Designing a minibinder for an Asterias NipSnap homolog 3A-like protein

This site asks one small protein to satisfy several kinds of chemistry at once: strand backbone that needs hydrogen-bond partners, greasy side chains that need cover, and charges of both signs. The target is NipSnap homolog 3A-like protein from Asterias, and the binder has 70 residues. All structures and binding changes here are a computer model's predictions, not laboratory observations.

Target sequence: MTAVLGKRIFSALSVLQIPSTLRQCRNLHTSINRSKFFELRTYVIKPACFKDYLDLSNEKFHLRTAHSKNNGFWLSELGGLNEVTHIWEYDDFAHRTSVRQKLALDPDWQSQYIKTMLPYLDKQENVVLMESPLKKTEDAPLQEGGVYELCGYEVKKGCEDEVMQMIMSRAKLMEGLGDSKLMGLYSTEVGPNNSVYQLWNFKSLDNRQETMKKTKDDADGLSSHVTSMFNKIMIPSSFSFLK

Starting binder: SEDDLAEIAAELIEEQFGIRNIELRRDEDDNIYGIYTDEDGDRRRVYMFFQDLANGDVRVFLINIPEPPQ

Modelled complex:
């Protein structure tokens, strides 16, 4: 009980706990959806190969989506060049393992895509992300033909939940202006420790700038909880699930 | 259901924070929130998000913001 904390102030960011005994006393049968499991992949493509990479990928992407669900495929516009980001959904690690084993044995995938595609790459990285309990992943943009932004925050240990609440509080204000939509909020399961990722869709870069200006005074104190950050402005490929 | 959990959460908020008459609603994205009037007479929304814990408890994240003028 927090009686020592003074006037029972209901702060902007609070957490409660419903005891299992209280759920049982109310005879509640609750099936809250578990957090979805995602893999975020980033490829850096040789500049001379970028067009060939995109043309091949556009032609052959169906060979990959036959095995598992793509959430989106983007090209970096600002914050990276000759770089793509794509997100894949899995039920769990066992599902991902099964998909990867089937891909390794798929002769069409290996011969028609992988053999030609891999020489185009300079680097590839991945991160495993878990969906935040505060945000269901969106499956449709605010507006097709806009832009996306991927933000990554490295968070001080123990601050992840508070940071996610701060992000969501600001997201409600930003979305209320009508030109932006939070597409997803995630924490890392494998990759940069103590990191939180956000995916945003904006009608345009100018709309993003105006939205950021209008919500500046609602600064959430994130800097005191965040040790570093990055962002990338991205456009979806023609074969991306999210456009 | 999350509606049932939200009713429990509203009761806990009223009890712990001395708030009365929290009314539960859903927004256009189907998120659950409570509307109430604070001690200054201002209308507020408190969004509720639920996470199952291993011991069977449910953690409730609360996001308290001013009621949008909408």
């Amino acid at each position: 009980m927090t009686a020592v904390l003074g006037k029972r102030i209901f702060s902007a960011l609070s957490v409660l706990q419903i005891p299992s005994t209280l759920r049982q006393c109310r005879n509640l049968h609750t099936s809250i959806n578990r957090s979805k499991f995602f893999e975020l992949r980033t490829y850096v493509i040789k500049p001379a190969c970028f067009k060939d990479y995109l043309d091949l990928s556009n032609e052959k992407f169906h060979l990959r989506t036959a095995h598992s669900k793509n959430n989106g495929f983007w090209l970096s516009e600002l914050g990276g060049l000759n770089e793509v980001t794509h997100i894949w959904e899995y039920d769990d690690f066992a599902h991902r393992t099964s998909v990867r084993q089937k891909l390794a044995l798929d002769p069409d995938w290996q011969s028609q895509y992988i053999k030609t595609m891999l020489p185009y790459l300079d680097k590839q990285e991945n991160v495993v992300l878990m969906e935040s309990p505060l945000k269901k992943t969106e499956d449709a943009p605010l507006q097709e033909g806009g832009v996306y932004e991927l933000c990554g925050y490295e968070v001080k240990k123990g601050c992840e939940d508070e940071v996610m609440q701060m992000i969501m509080s600001r997201a409600k204000l930003m979305e209320g202006l009508g030109d932006s939509k939070l597409m997803g909020l995630y924490s890392t399961e494998v990759g940069p420790n103590n990191s939180v990722y956000q995916l945003w869709n904006f009608k345009s870069l100018d709309n993003r700038q105006e939205t950021m200006k209008k919500t500046k005074d609602d600064a959430d104190g994130l800097s005191s909880h965040v040790t570093s950050m990055f962002n990338k402005i991205m456009i979806p490929s023609s074969f991306s699930f999210l456009k | 259901s999350e509606d049932d959990l939200a009713e429990i959460a509203a009761e806990l908020i009223e009890e712990q924070f001395g708030i009365r008459n929290i009314e539960l609603r859903r927004d256009e994205d189907d998120n659950i929130y409570g509307i109430y009037t604070d001690e200054d007479g201002d209308r507020r929304r408190v969004y509720m998000f639920f996470q199952d814990l291993a011991n069977g408890d449910v953690r409730v994240f609360l996001i308290n913001i001013p009621e949008p003028p909408q």

Each candidate is made from the template, the best design so far, and compared with it. Edited positions belong to the binder, and target residues are labelled as such. The starting binder is the first template.

Q: D30, in strand 2, has no lasting contact with the target. How does D30G change predicted affinity?

A: It probably leaves it unchanged. Glycine makes no lasting contact either, so there seems little to gain or lose here. The template stays.

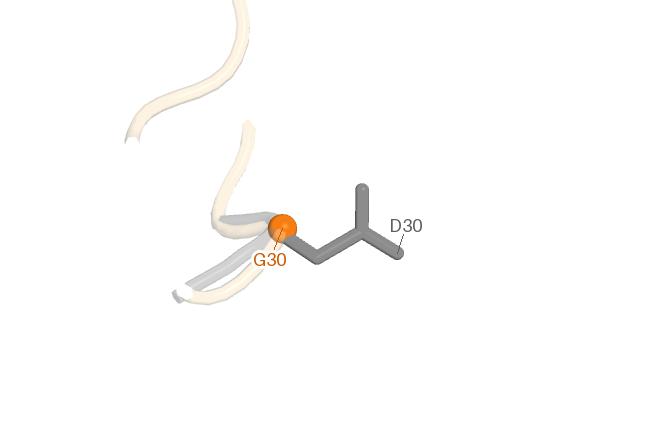
D30G, with the old side chain gray and the new one orange; target residues are blue in close-ups, but none is near enough to appear here. Each close-up shows one of several predicted models, with close polar atoms joined by dashes; the text counts only contacts that most of the models share.

Q: In helix 1, Q16 grazes target R8 and L16, and F17 rests on target I9 and F10. Q51, in strand 3, lies against target P133. Would Q16R+F17Y+Q51Y be predicted to bind more weakly than the template, or more strongly?

A: Much more weakly, most likely. The model cannot place this candidate reliably. An arginine near target R8 or a hydroxyl in a greasy patch could be costly, but the edits cannot be judged separately.

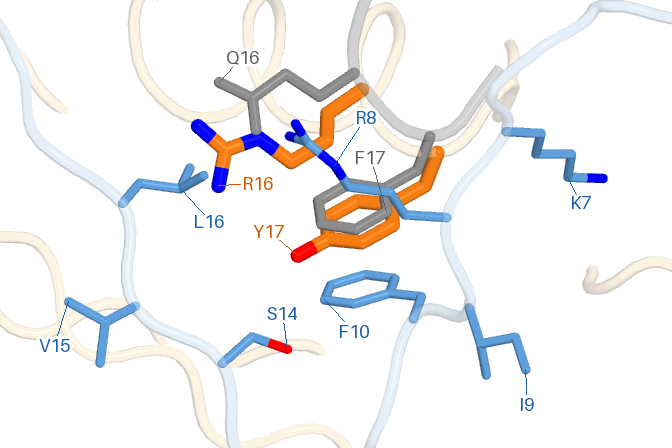
F17Y and Q16R near target R8, I9, F10 and L16.

Q: In helix 1, I8 touches target I18, L22 and L28, and F17 covers target I9 and F10. D57, in strand 4, hydrogen-bonds to target Q17 and S20. Is I8W+F17P+D57E likely to strengthen predicted binding?

A: No, it probably weakens it greatly, and no dependable pose emerges. Proline disrupts helices and tryptophan needs room, so either is a plausible but unproven cause.

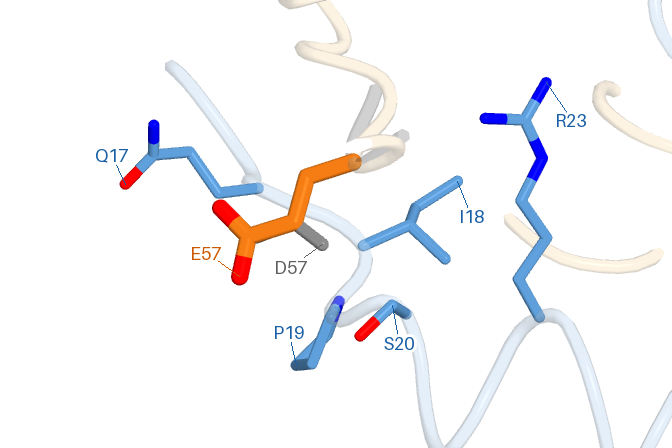
D57E beside target Q17, P19 and S20.

Q: Q51, in strand 3, lies against target P133. By your best estimate, does Q51K strengthen, weaken or preserve binding?

A: It strengthens it, by this estimate. Lysine keeps the proline contact and adds a salt bridge to target D161. Its hydrocarbon stem and positive tip seem to suit a spot with a nonpolar ring beside an acid. Q51K joins the template.

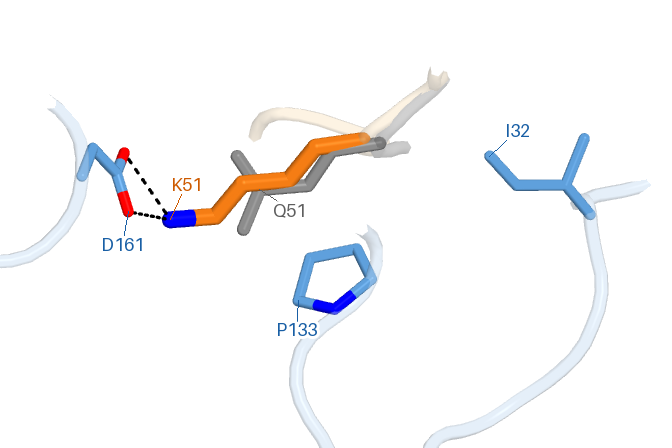
Q51K with target I32, P133 and D161.

Q: Loop residue D29 sits near the like charge of target E138. In strand 4, F61 contacts target L134, D161 and Q165, and I63 contacts target M168 and S169. Should I expect D29R+F61T+I63Q to leave binding intact, or change it?

A: Expect a large change for the worse. The predicted pose is too uncertain to read. Replacing two hydrophobic side chains with polar ones may outweigh any benefit from reversing the charge.

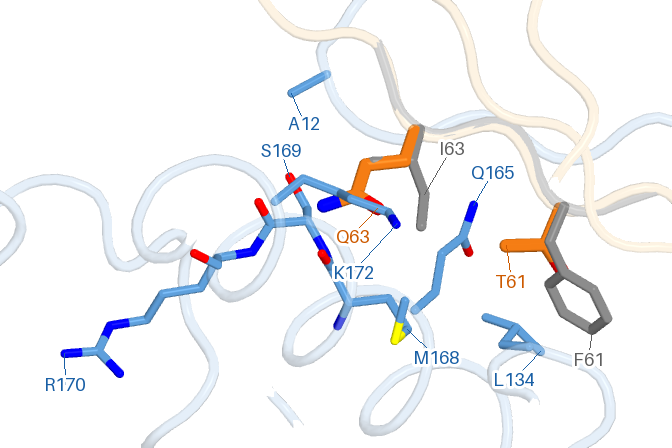
F61T and I63Q laid onto the earlier design's pose, near target L134, Q165, M168 and S169.

Q: I13, in helix 1, touches target F10. In strand 4, D57 hydrogen-bonds to target Q17 and S20, and I63 lies on target M168 and S169. Would you expect I13M+D57S+I63Y to help the binder engage?

A: No, it is predicted to hinder engagement severely. No trustworthy complex results. Tyrosine may be too bulky in place of I63, though the other edits could share the blame.

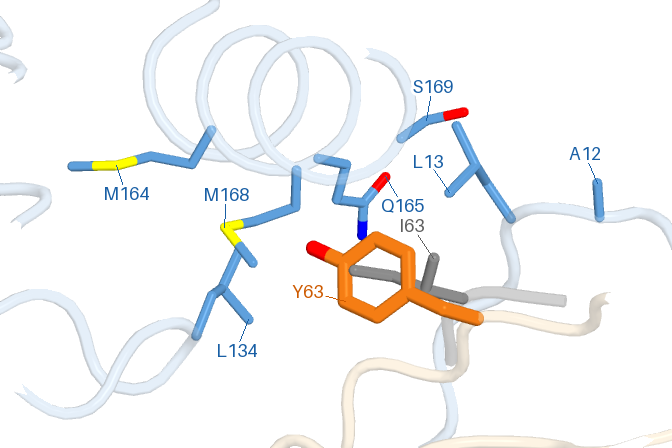
I63Y among target L134, Q165, M168 and S169.

Q: N64, in strand 4, rests on target A12 and pairs with it backbone to backbone. How does N64S change predicted affinity?

A: It probably lowers it. Serine touches target F10, and the pairing with target A12 disappears. That loss may be the cost, but serine has the same backbone atoms, so a shift in pose seems likelier than a need for asparagine. The template stays.

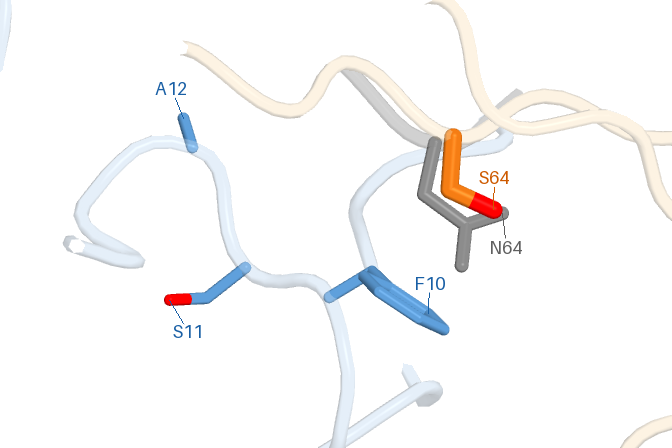
N64S beside target F10, S11 and A12.

Q: F50, in strand 3, leans on target I32. Would F50Y be predicted to bind more weakly than the template, or more strongly?

A: Probably neither; they are roughly equal. The ring still meets target I32, and the hydroxyl finds no target partner. The edit is not kept.

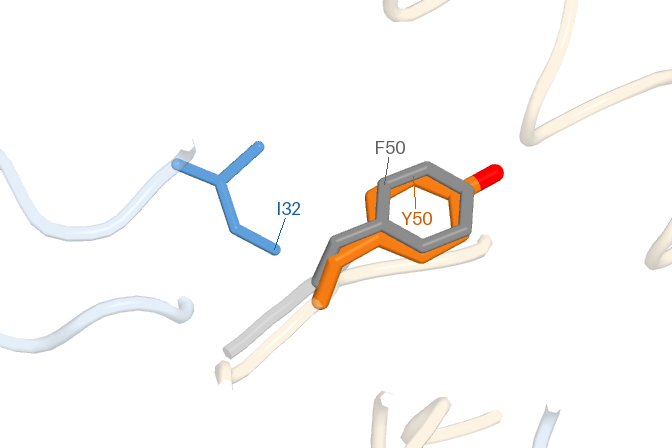
F50Y next to target I32.

Q: N31, in strand 2, only brushes target K172. Is N31D likely to strengthen predicted binding?

A: Yes, likely. Aspartate settles against target K172 and forms a salt bridge with it, as does binder D29. Asparagine and aspartate are nearly the same shape, so the added charge is the probable reason. N31D joins the template.

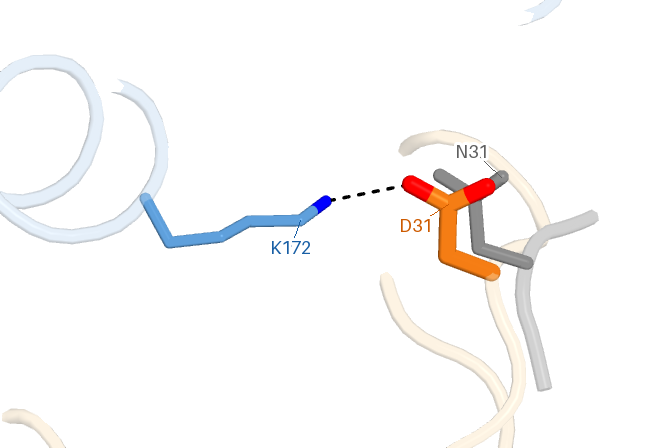
N31D facing target K172.

Q: Q16, in helix 1, grazes target K7, R8 and L16. Loop residue D29 pairs with target K172 but lies near the acidic target E138 and E175. D52, in strand 3, forms a salt bridge with target R23 and contacts target I32. What is your best estimate of how Q16N+D29S+D52E affects binding?

A: It strengthens it, by this estimate. S29 hydrogen-bonds to target E138, E52 keeps the bridge to target R23 while leaving target I32, and N16 remains marginal. Trading repulsion for a hydrogen bond is an appealing explanation, but no edit is tested alone. All three join the template.

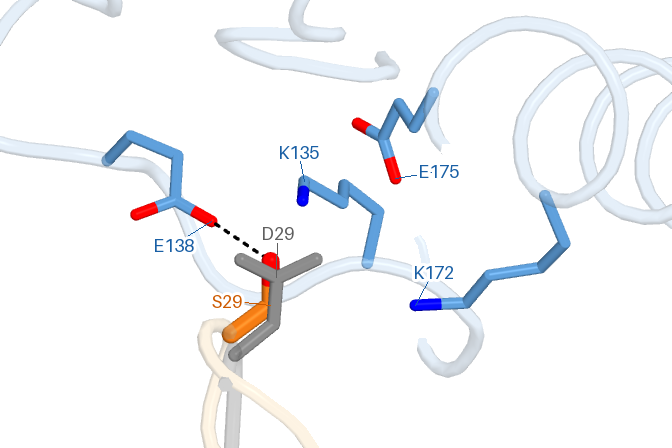
D29S near target K135, E138, K172 and E175.

Q: D57, in strand 4, hydrogen-bonds to target Q17 and S20 and touches target P19. Should I expect D57N to leave binding intact, or change it?

A: Expect it to stay intact. Asparagine keeps target P19 and the bond to the backbone of target S20, but loses the bonds to target side chains. Those apparently contribute little. The template stays.

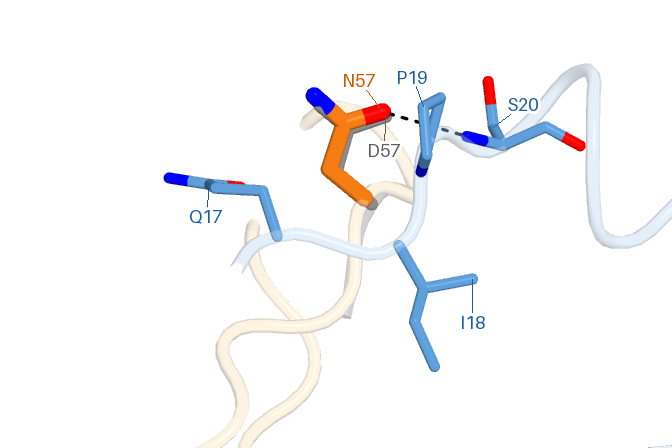
D57N beside target Q17, P19 and S20.

Q: Binder R26, in strand 1, sits near the like charge of target K136. In strand 3, Y47 lies on target K172, and K51 touches target P133 and pairs with target D161. Would you expect R26Y+Y47H+K51R to help engagement?

A: No, the prediction is that it hinders it greatly. Y26 has no steady partner, H47 still meets target K172, and R51 keeps the proline contact and salt bridge. Binder D30 loses a bridge it makes to target K136 in the template. These modest changes do not explain so large a drop.

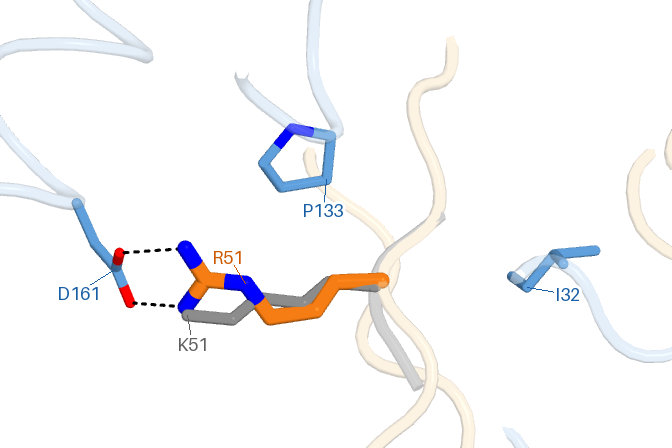
K51R with target I32, P133 and D161.

Q: F61, in strand 4, fits against target L134, D161 and Q165. How does F61I change predicted affinity?

A: It probably lowers it. Isoleucine keeps target L134 and Q165 but no longer reaches target D161, and binder R59 loses its salt bridge to that acid. A smaller, branched side chain seems to fill the space less well than the ring.

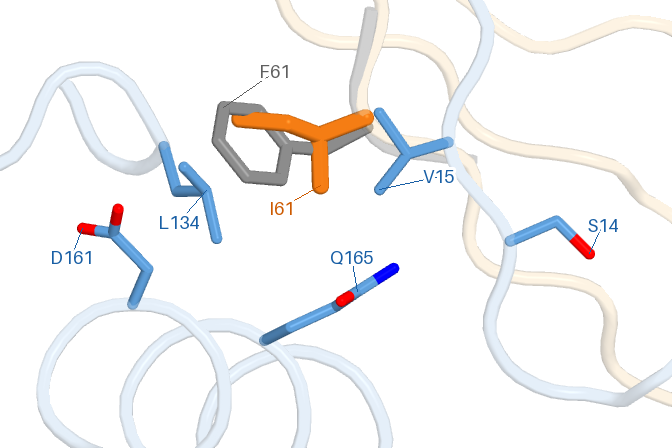
F61I among target V15, L134, D161 and Q165.

Q: The template still has F61 against target L134, D161 and Q165. Would F61Q be predicted to bind more weakly, or more strongly?

A: Much more weakly, most likely. Glutamine gains hydrogen bonds to target Q165 and the backbone of target S14, while binder F49 loses target M168. Set beside the milder loss with isoleucine, this suggests that both bulk and hydrophobicity matter here, and that hydrogen bonds do not replace them.

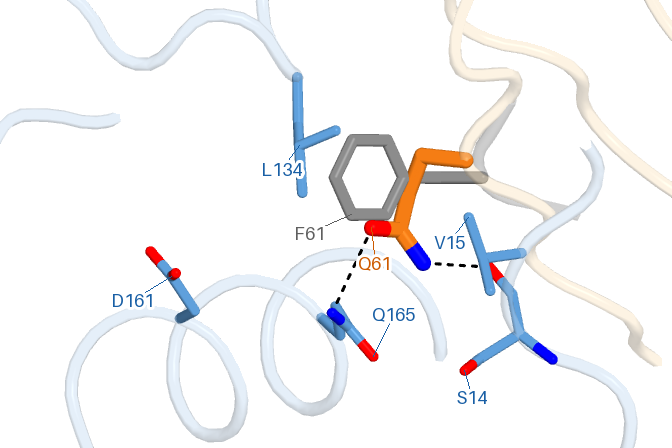
F61Q among target S14, L134, D161 and Q165.

Q: I8, in helix 1, now touches target I18 and R26. Is I8M likely to strengthen predicted binding?

A: No, it is probably neutral. Methionine reaches target I18, L22 and R23, while binder L5 loses target I18. Contact seems to be redistributed with no net gain, and the template stays.

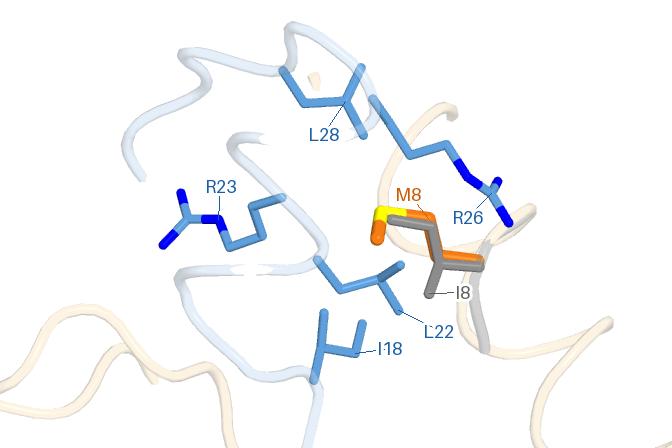
I8M near target I18, L22, R23 and R26.

Q: D57, in strand 4, still hydrogen-bonds to target Q17 and S20 and touches target P19. By your best estimate, does D57E alone strengthen, weaken or preserve binding?

A: It preserves it, by this estimate. Glutamate keeps only the contact with target P19, again suggesting that these hydrogen bonds are dispensable. It also points to the helix edits as the likelier trouble in I8W+F17P+D57E. The edit is not kept.

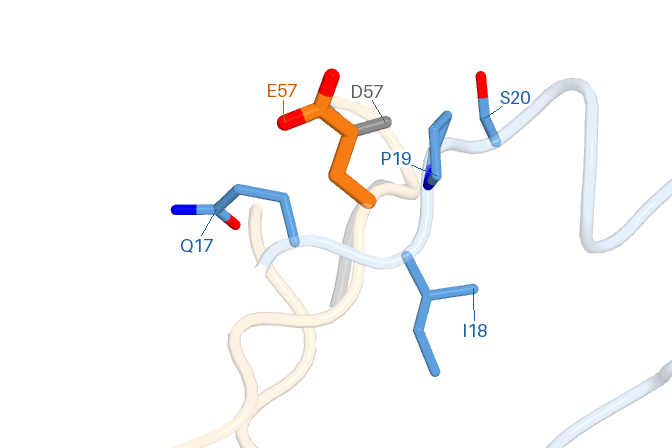
D57E beside target Q17, I18, P19 and S20.

Q: In the current template, N64 of strand 4 touches target F10 and A12 and pairs with the latter's backbone. Should I expect N64S to leave binding intact here, or change it?

A: Expect it to stay intact. This time serine retains both contacts and the backbone pairing. The two outcomes together suggest that the pairing matters more than the side chain, though the contacts do not show why it survives only here. The template stays.

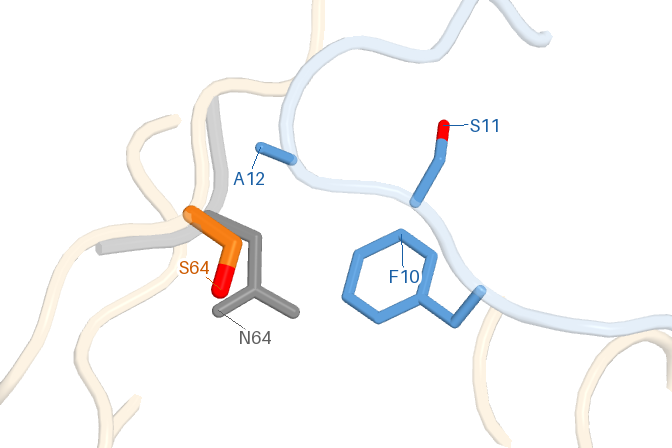
N64S in the updated template, beside target F10, S11 and A12.

Q: G56, in strand 4, hydrogen-bonds through its backbone to target R23. Would you expect G56Y to help engagement?

A: No, predicted engagement seems unaffected. The backbone bond persists and the ring adds no target contact, presumably because it points away. The edit is not kept.

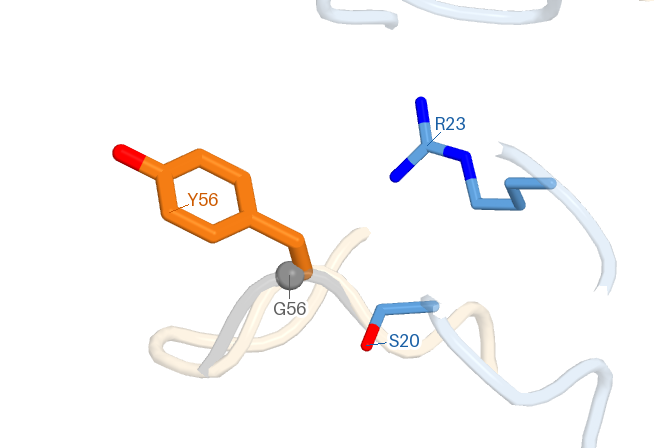
G56Y near target S20 and R23.

The best design overall carries Q16N+D29S+N31D+Q51K+D52E. It is predicted to bind far better than the starting binder, with a confidently modelled interface.

Final binder: SEDDLAEIAAELIEENFGIRNIELRRDESDDIYGIYTDEDGDRRRVYMFFKELANGDVRVFLINIPEPPQ

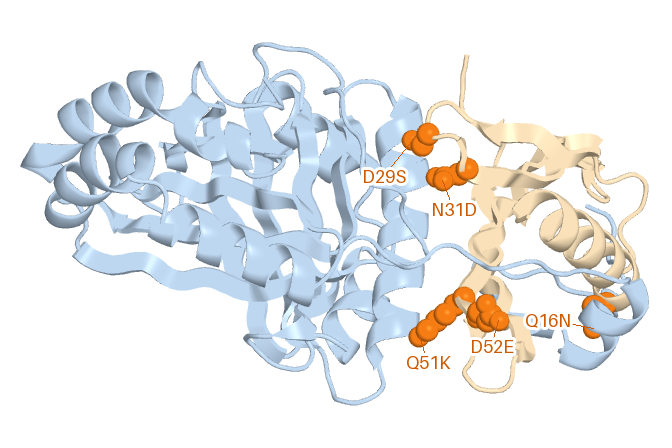
The final complex, with the target pale blue, the binder pale orange and side chains that differ from the start as orange spheres.

The predictions favor a binder that pairs strand 4 with the target's backbone, through V58, V60, L62 and N64 opposite target I18, L16, S14 and A12. They favor a large hydrophobic ring at binder position 61, against target L134 and Q165. Binder I13 and F17 cover target F10, and binder I63 covers target M168. Keeping these hydrophobic looks prudent, although they are only edited in combinations.

Around that core, the predictions favor matched charges: lysine at binder position 51 for target D161, and aspartate at 31 for target K172. Serine at 29, near target E138, and glutamate at 52, facing target R23, have support only as part of a group. Binder positions 8, 30, 50, 56 and 57 tolerate the single edits tried, without gain. The modelled results argue against a smaller or polar residue at 61, against loosening the backbone pairing at 64, and against replacing several packed side chains at once.